The target is a tail fiber assembly protein.

Target sequence: MSSYALIKDKKVINTIVWAGPKDSPMDFGDGITYAEIPDDTGTNPSIGWGYEDSKFIEPPMTEEEIDDLKSQNISNNLSIKSSLIAEATQDVVPWQTKLLLGRKLTAAETEKLNEILDYIDALNIINANTDKSILWPVKP

Starting minibinder sequence: DDAAEEFEKLQERYARFVESIKENGGKIDEKTISTMQDINEAFAELIKKVKDPELKLAVAEAAFDFFLFLFAILNQ

The predicted pose of the binder on its target:
């Protein structure tokens, strides 16, 4: 018993479990052919797939699948921006405390603070509410 | 919902802190610094809790706005 696709007009119209043409000959009707679905492939051909030149052809994404990917991309962009701003803000809070207490930062600390502030400014102008890939600024 | 309510309460706490500094003529004392640290910690903890990406971004942006407000006090 193996899985077979029933094919009409280069499309998979059904899948069946069948002993095969040699052991259980069958006539599936006008214009209907069959193809064995291999057990060991990384694909799982099903109803709606194409079949041409002895190969199964995966259908294009549905509208729902495309919308789900767009939503995932937007969510990922928003999450990345949020994490980058939060991490950078927390990095500079201790130095803010030193300045508010009237202490001085070293020259190296002052340079780093300015680099982090410039980085956050660059993050803030990026609109993360997009499904497009974003080239994020590199954290200093 | 719970995170959104916490954010609203934190925004109110931020607003009251800003008003207290204005009423005190912009002076910074030990109590002011302690309150600032508490608010910064509350923002950091809330960001970790939030799962909604849009709310998480809003909390992160508000935390940075709070940081900038403190810088503005120093430049007056």
């Amino acid at each position: 018993m193996s899985s077979y696709a029933l094919i009409k007009d280069k499309k998979v119209i059904n899948t069946i479990v069948w002993a095969g043409p040699k052991d259980s000959p069958m006539d599936f009707g006008d214009g209907i052919t069959y193809a064995e679905i291999p057990d060991d492939t990384g694909t799982n051909p099903s109803i709606g797939w194409g079949y041409e030149d002895s190969k199964f052809i995966e259908p294009p994404m549905t509208e729902e699948e495309i919308d789900d990917l767009k939503s995932q991309n937007i969510s990922n962009n928003l999450s990345i921006k949020s994490s980058l701003i939060a991490e950078a803000t927390q990095d500079v809070v201790p130095w803010q405390t030193k300045l508010l207490l009237g202490r001085k930062l070293t020259a190296a600390e002052t340079e780093k603070l300015n680099e982090i502030l410039d980085y956050i400014d660059a993050l803030n102008i990026i609109n993360a509410n997009t499904d497009k890939s974003i080239l994020w600024p590199v954290k200093p | 919902d719970d995170a959104a309510e916490e954010f609203e309460k934190l925004q109110e706490r931020y607003a009251r802190f800003v008003e207290s500094i204005k009423e005190n003529g912009g002076k910074i004392d030990e109590k002011t610094i302690s309150t600032m640290q508490d608010i910064n910690e509350a923002f950091a903890e809330l960001i970790k809790k939030v799962k909604d990406p849009e709310l998480k971004l809003a909390v992160a942006e508000a935390a940075f706005d709070f940081f900038l407000f403190l810088f503005a006090i120093l430049n007056q």

All structures and binding effects described here are computed predictions, not measurements, and await experimental testing.

The first candidate carries F64->I in helix 3 of the binder, a mutation predicted to be deleterious. In the starting design, the phenylalanine rests against target I120 and L117, a hydrophobic patch that suits a broad aromatic ring. The mutant cannot be placed reliably on the target, so its contacts are unknown. The starting design remains the current lead.

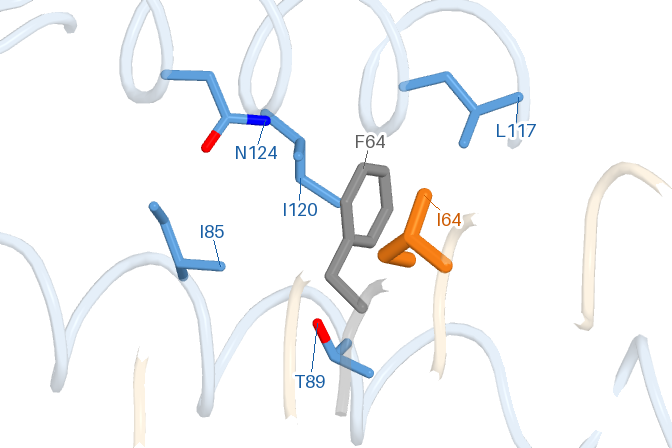
Binder F64->I, with the old side chain in gray, the new one in orange, and target residues including L117 and I120 in blue. Throughout, dashed lines are the polar contacts of just the one model drawn; the text follows the consensus of the predictions, so the two can differ.

M36->S, in binder helix 2, is predicted to be strongly beneficial, and this candidate becomes the current lead. Methionine lies against target L100, whereas serine only grazes it. Reduced contact does not itself explain the gain, but a bulky side chain here may hinder the seating of the surrounding interface.

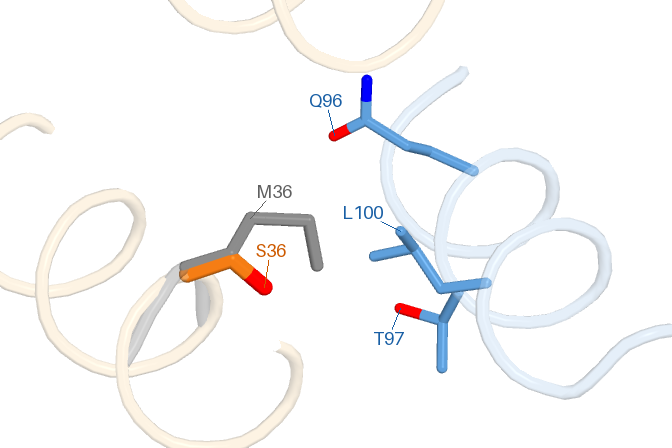
Binder M36->S beside target Q96, T97 and L100.

Repeating F64->I with S36 in place is predicted to be strongly deleterious. The ring that meets target L117 and I120 is removed, and again no dependable binding arrangement emerges. Serine at binder position 36 does not appear to make the phenylalanine dispensable.

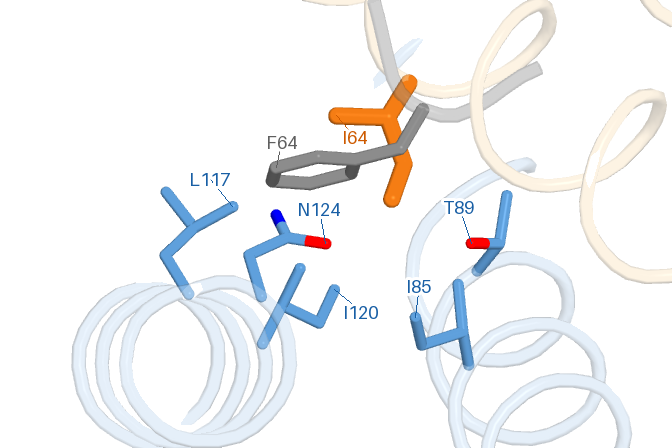
Binder F64->I among target I85, T89, L117, I120 and N124.

For E61->Y, in binder helix 3, the predicted effect is strongly deleterious. Glutamate only brushes target K81, I85 and N124, while tyrosine hydrogen-bonds to K81 and presses against the other two. Elsewhere, binder N40 gains a hydrogen bond to target Q96, and binder F67 reaches target L113 but loses its backbone hydrogen bond with Q96. That loss, or the removal of a negative charge near the lysine, may outweigh the added contacts.

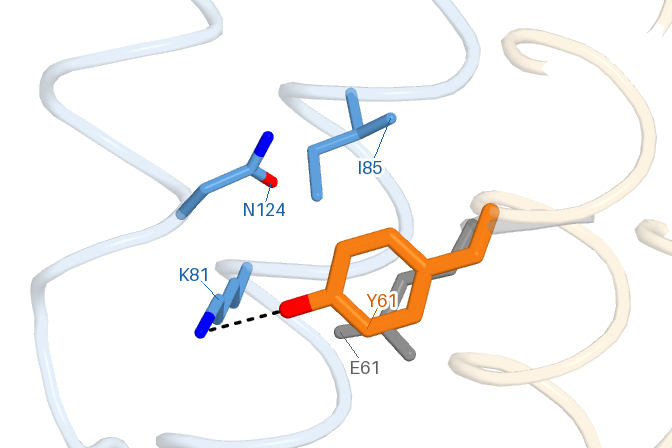
Binder E61->Y with target K81, I85 and N124.

Combining I33->M in binder helix 2 with L68->E in helix 3 is predicted to be strongly deleterious. In the current lead, I33 sits against target L100 and L101, and binder L68 makes no persistent contact with the target. The modelled placement of the mutant is uncertain. A more flexible side chain at 33 or a new charge at 68 could be responsible, and their effects cannot be separated.

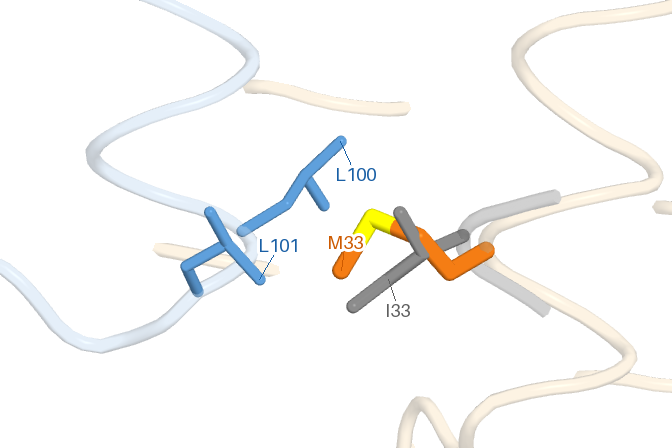
Binder I33->M next to target L100 and L101.

The single mutation I33->K is also predicted to be strongly deleterious. Lysine keeps contact with target L100 and hydrogen-bonds to its backbone, but gives up the contact with L101. Binder loop residue I28 also loses its hold on L100, although binder N40 gains a hydrogen bond to target Q96. The new polar interactions seem a poor exchange for hydrophobic cover over these leucines.

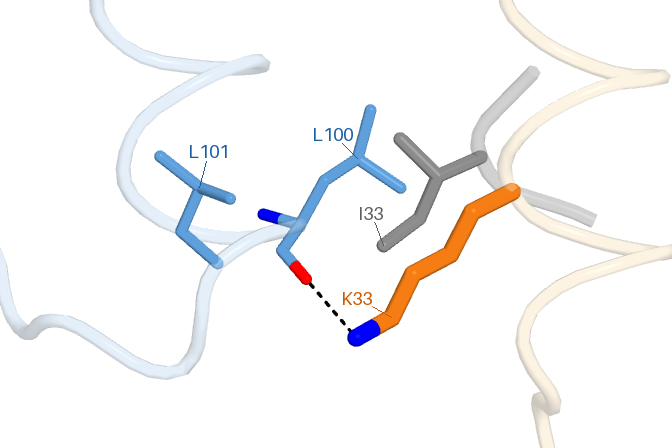
Binder I33->K beside target L100 and L101.

Together, N40->H and I47->F in binder helix 2 are predicted to be beneficial, and both join S36 in the current lead. Histidine preserves the asparagine's contact with target V93 and adds a hydrogen bond to Q96. Phenylalanine retains the isoleucine's contact with target A86 and extends to S82, while binder K56 largely withdraws from that serine. Either the polar bond or the broader ring could account for the gain, since neither mutation is tested alone.

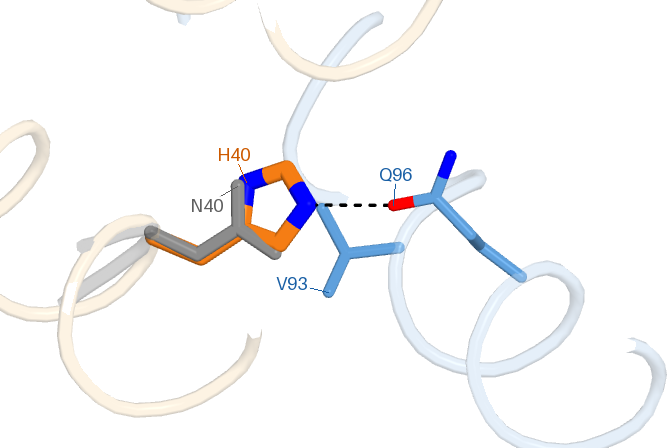
Binder N40->H with target V93 and Q96.

A candidate pairing E54->D with F64->H, both in binder helix 3, has a strongly deleterious predicted effect. Position 54 is peripheral: glutamate skims target L78 and N129, and aspartate only L78. At 64, histidine stays against target I120 and hydrogen-bonds to T89, but no longer engages L117. A polar ring in this hydrophobic patch is the likelier cause, though the pairing leaves that open.

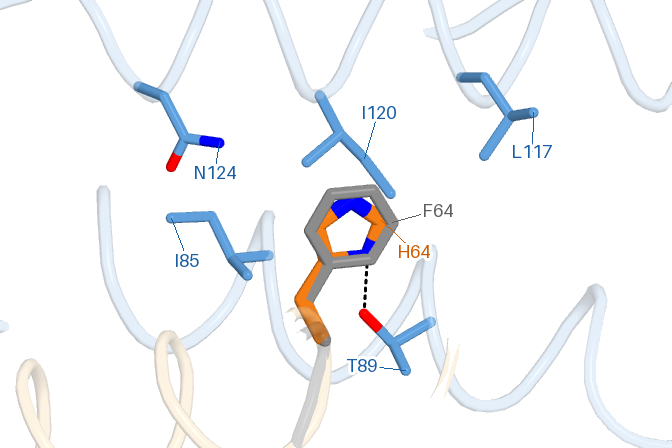
Binder F64->H amid target I85, T89, L117, I120 and N124.

Introduced alone into the current lead, F64->I is again predicted to be strongly deleterious. This time its contacts can be read: isoleucine meets target I85, T89 and I120 but misses L117. As histidine also loses L117, the position appears to need the reach and shape of phenylalanine, with hydrophobicity alone being insufficient.

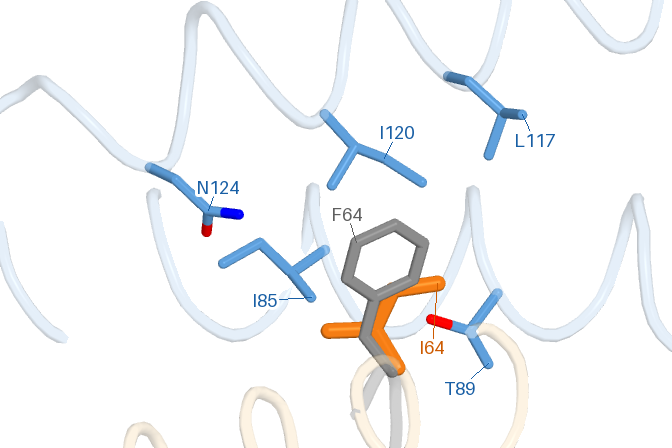
Binder F64->I and target residues including I85, T89, L117 and I120.

F67->L, in binder helix 3, is predicted to be beneficial and is carried into the current lead. Leucine keeps the contacts with target V92 and Q96, including the backbone hydrogen bond with Q96, and adds T89. Binder F71 shifts from target L99 toward V92 and Q96, and binder F47 picks up target S83. The smaller side chain plausibly lets its neighbors settle more closely against the target.

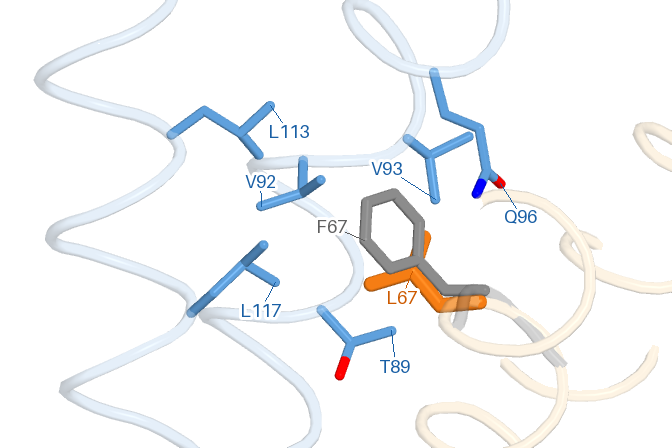
Binder F67->L with target T89, V92, V93, Q96, L113 and L117.

The prediction for K56->T with L57->W, adjacent in binder helix 3, is strongly deleterious. Before the change, K56 has only a glancing contact with target S82, while L57 lies against K81 and S82. Afterward, the binder has no well-defined position on the target. Tryptophan may be too large for the site, but a contribution from threonine, which is less suited to helices than lysine, cannot be excluded.

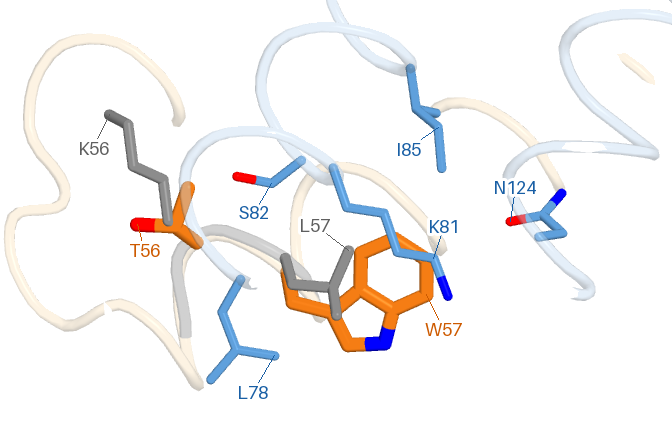
Binder L57->W and K56->T near target L78, K81, S82, I85 and N124.

L57->I on its own is predicted to be strongly deleterious. Both isomers contact target K81 and S82, so the contacts do not explain the result. Isoleucine branches closer to the backbone, which may fit less comfortably in the binder helix.

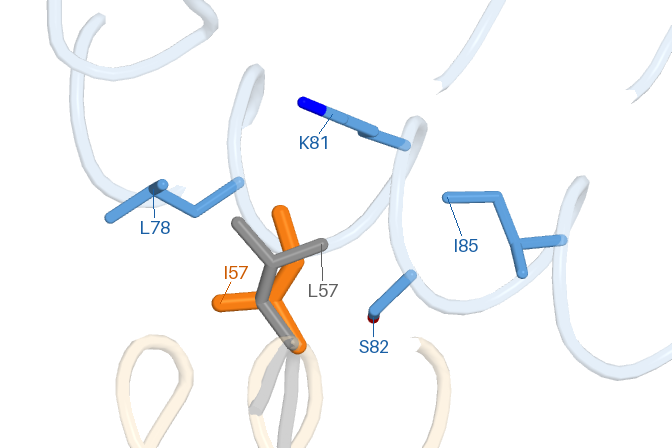
Binder L57->I alongside target L78, K81, S82 and I85.

A strongly deleterious effect is likewise predicted for L70->A in binder helix 3. Alanine still touches target Q96, as leucine does, so no partner is lost outright. A methyl group presumably buries much less of the glutamine than the larger leucine can.

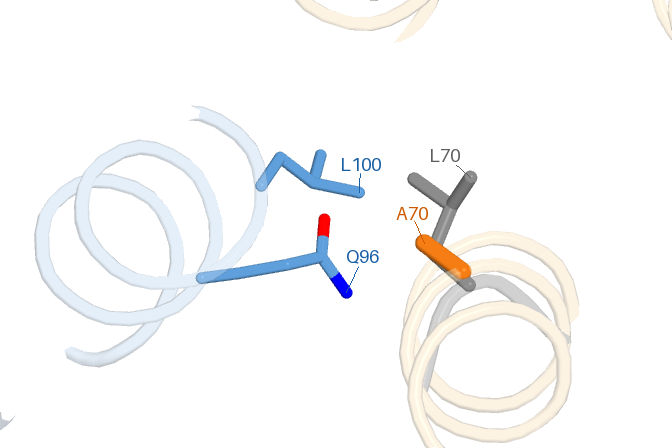
Binder L70->A with target Q96 and L100.

P53->N, near the start of binder helix 3, is predicted to be strongly deleterious. Proline nestles against target S75 and L78, whereas the asparagine candidate yields no trustworthy model of the complex. The ring may supply both a compact nonpolar surface and a rigid beginning to the helix, which asparagine would not reproduce.

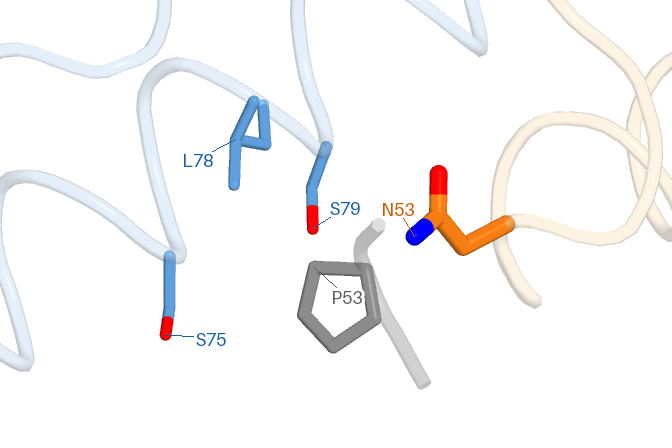
Binder P53->N, overlaid on the earlier design's pose, with target S75, L78 and S79.

At binder position 36, S36->L is predicted to be strongly deleterious. Leucine turns the serine's faint contact with target L100 into a firm one. Binder L67 also gains target V93, while binder F71 loses target V92. Methionine and leucine both engage L100 and both fare much worse than serine, supporting the inference that bulk here disturbs the fit elsewhere.

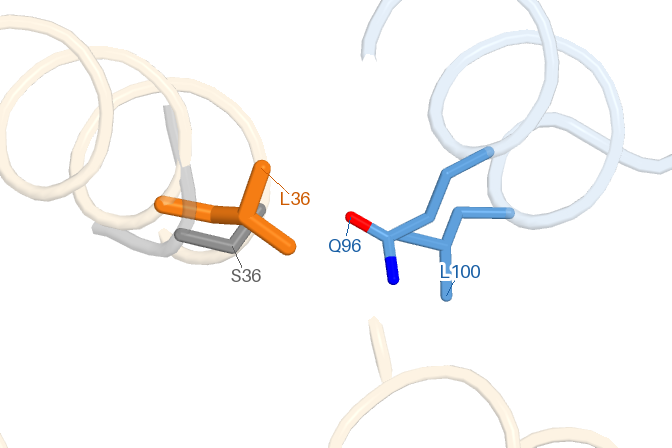
Binder S36->L beside target Q96 and L100.

The mutation L67->I is predicted to be deleterious. Isoleucine contacts the same target residues as leucine, T89, V92 and Q96, but the backbone hydrogen bond with Q96 disappears. Branching next to the backbone may shift the local geometry enough to break it.

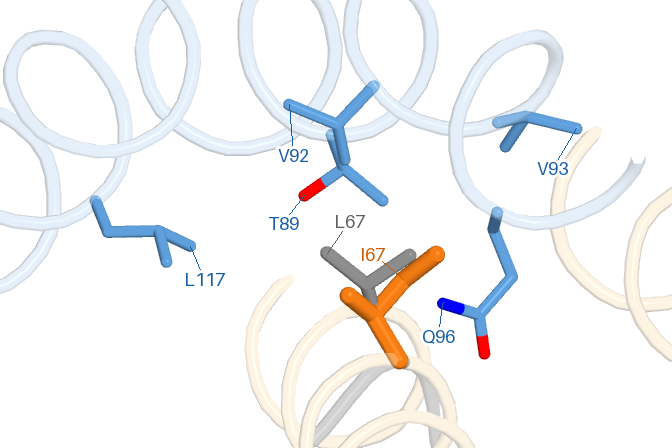
Binder L67->I among target T89, V92, V93, Q96 and L117.

When S36->G and L67->H are combined, the predicted effect is strongly deleterious. In the current lead, S36 scarcely reaches target L100, and L67 fits against target T89, V92 and Q96. The mutant's placement is too uncertain for comparison. Glycine could destabilize binder helix 2, and histidine brings polarity next to a valine, but neither effect is isolated.

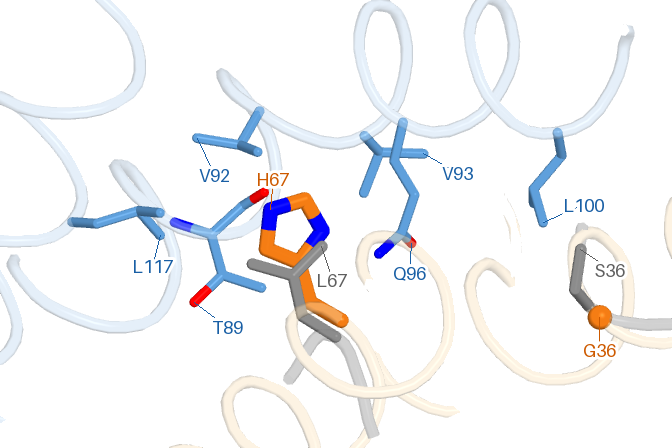
Binder L67->H and S36->G, superimposed on the earlier design's pose, with target residues including T89, V92, Q96 and L100.

A60->K, in binder helix 3, is predicted to be strongly deleterious. Alanine tucks against target S82 and I85, and no reliable complex is obtained with lysine. The helices probably approach too closely here to admit a long, charged side chain.

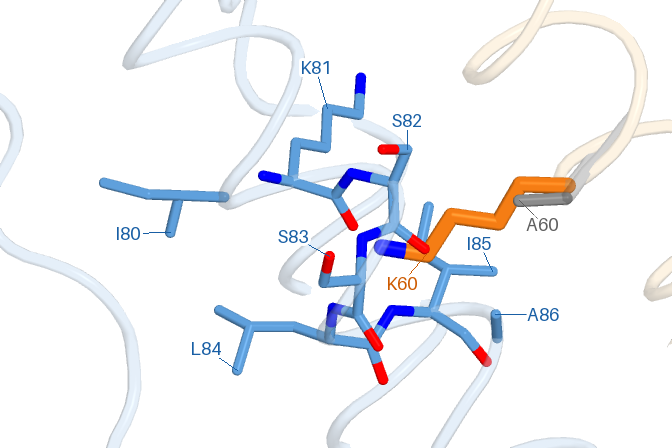
Binder A60->K, laid onto the earlier design's pose, with target residues I80 through A86.

F47->Q together with F64->I is predicted to be deleterious. Glutamine keeps only target A86 of the S82, S83 and A86 surface covered by binder F47. Isoleucine at 64 again retains target I120 and trades L117 for I85 and T89. The penalty is milder than in the most recent test of F64->I alone, but the current lead has since acquired L67, so the difference cannot be credited to glutamine.

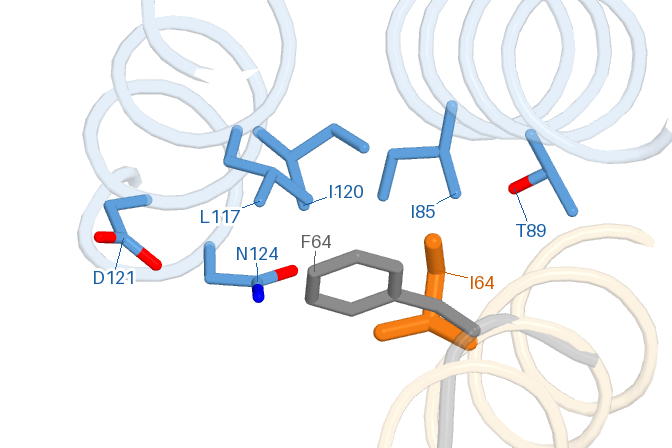
Binder F64->I with target I85, T89, L117, I120, D121 and N124.

The best design overall carries M36->S, N40->H, I47->F and F67->L. Relative to the starting design, this set is predicted to be strongly beneficial, and the interface is modelled with confidence.

Final minibinder sequence: DDAAEEFEKLQERYARFVESIKENGGKIDEKTISTSQDIHEAFAELFKKVKDPELKLAVAEAAFDFLLFLFAILNQ

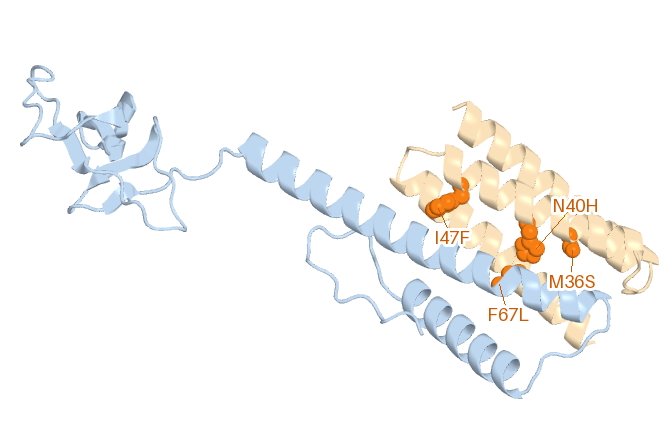
The final complex, with the target in pale blue, the binder in pale orange, and side chains that differ from the start as orange spheres.

The predictions favor a mostly hydrophobic face, formed by binder helices 2 and 3, with side chains closely sized to the target's helical surface. Along helix 3, they favor proline at 53 against target S75 and L78, leucine at 57 against K81 and S82, and a small alanine at 60 against S82 and I85. Farther along, the preference is for phenylalanine at 64 spanning target L117 and I120, leucine at 67 against T89, V92 and Q96, and leucine at 70 over Q96. Binder F71, against target V92, Q96, L113 and L117, and binder L74, against target L99 and L100, complete this face, although neither is varied.

On helix 2, the predictions favor isoleucine at 33 over target L100 and L101, assisted by binder loop residue I28, and a small serine at 36. Histidine at 40, hydrogen-bonded to target Q96, and phenylalanine at 47, spread over target S82, S83 and A86, are supported only as a pair.

In the binder, the predictions argue against bulky hydrophobic residues at 36, lysine at 33 or 60, tyrosine at 61, alanine at 70, and isoleucine at 57, 64 or 67. An added contact or hydrogen bond is no assurance of better predicted binding, particularly when it displaces interactions already in place.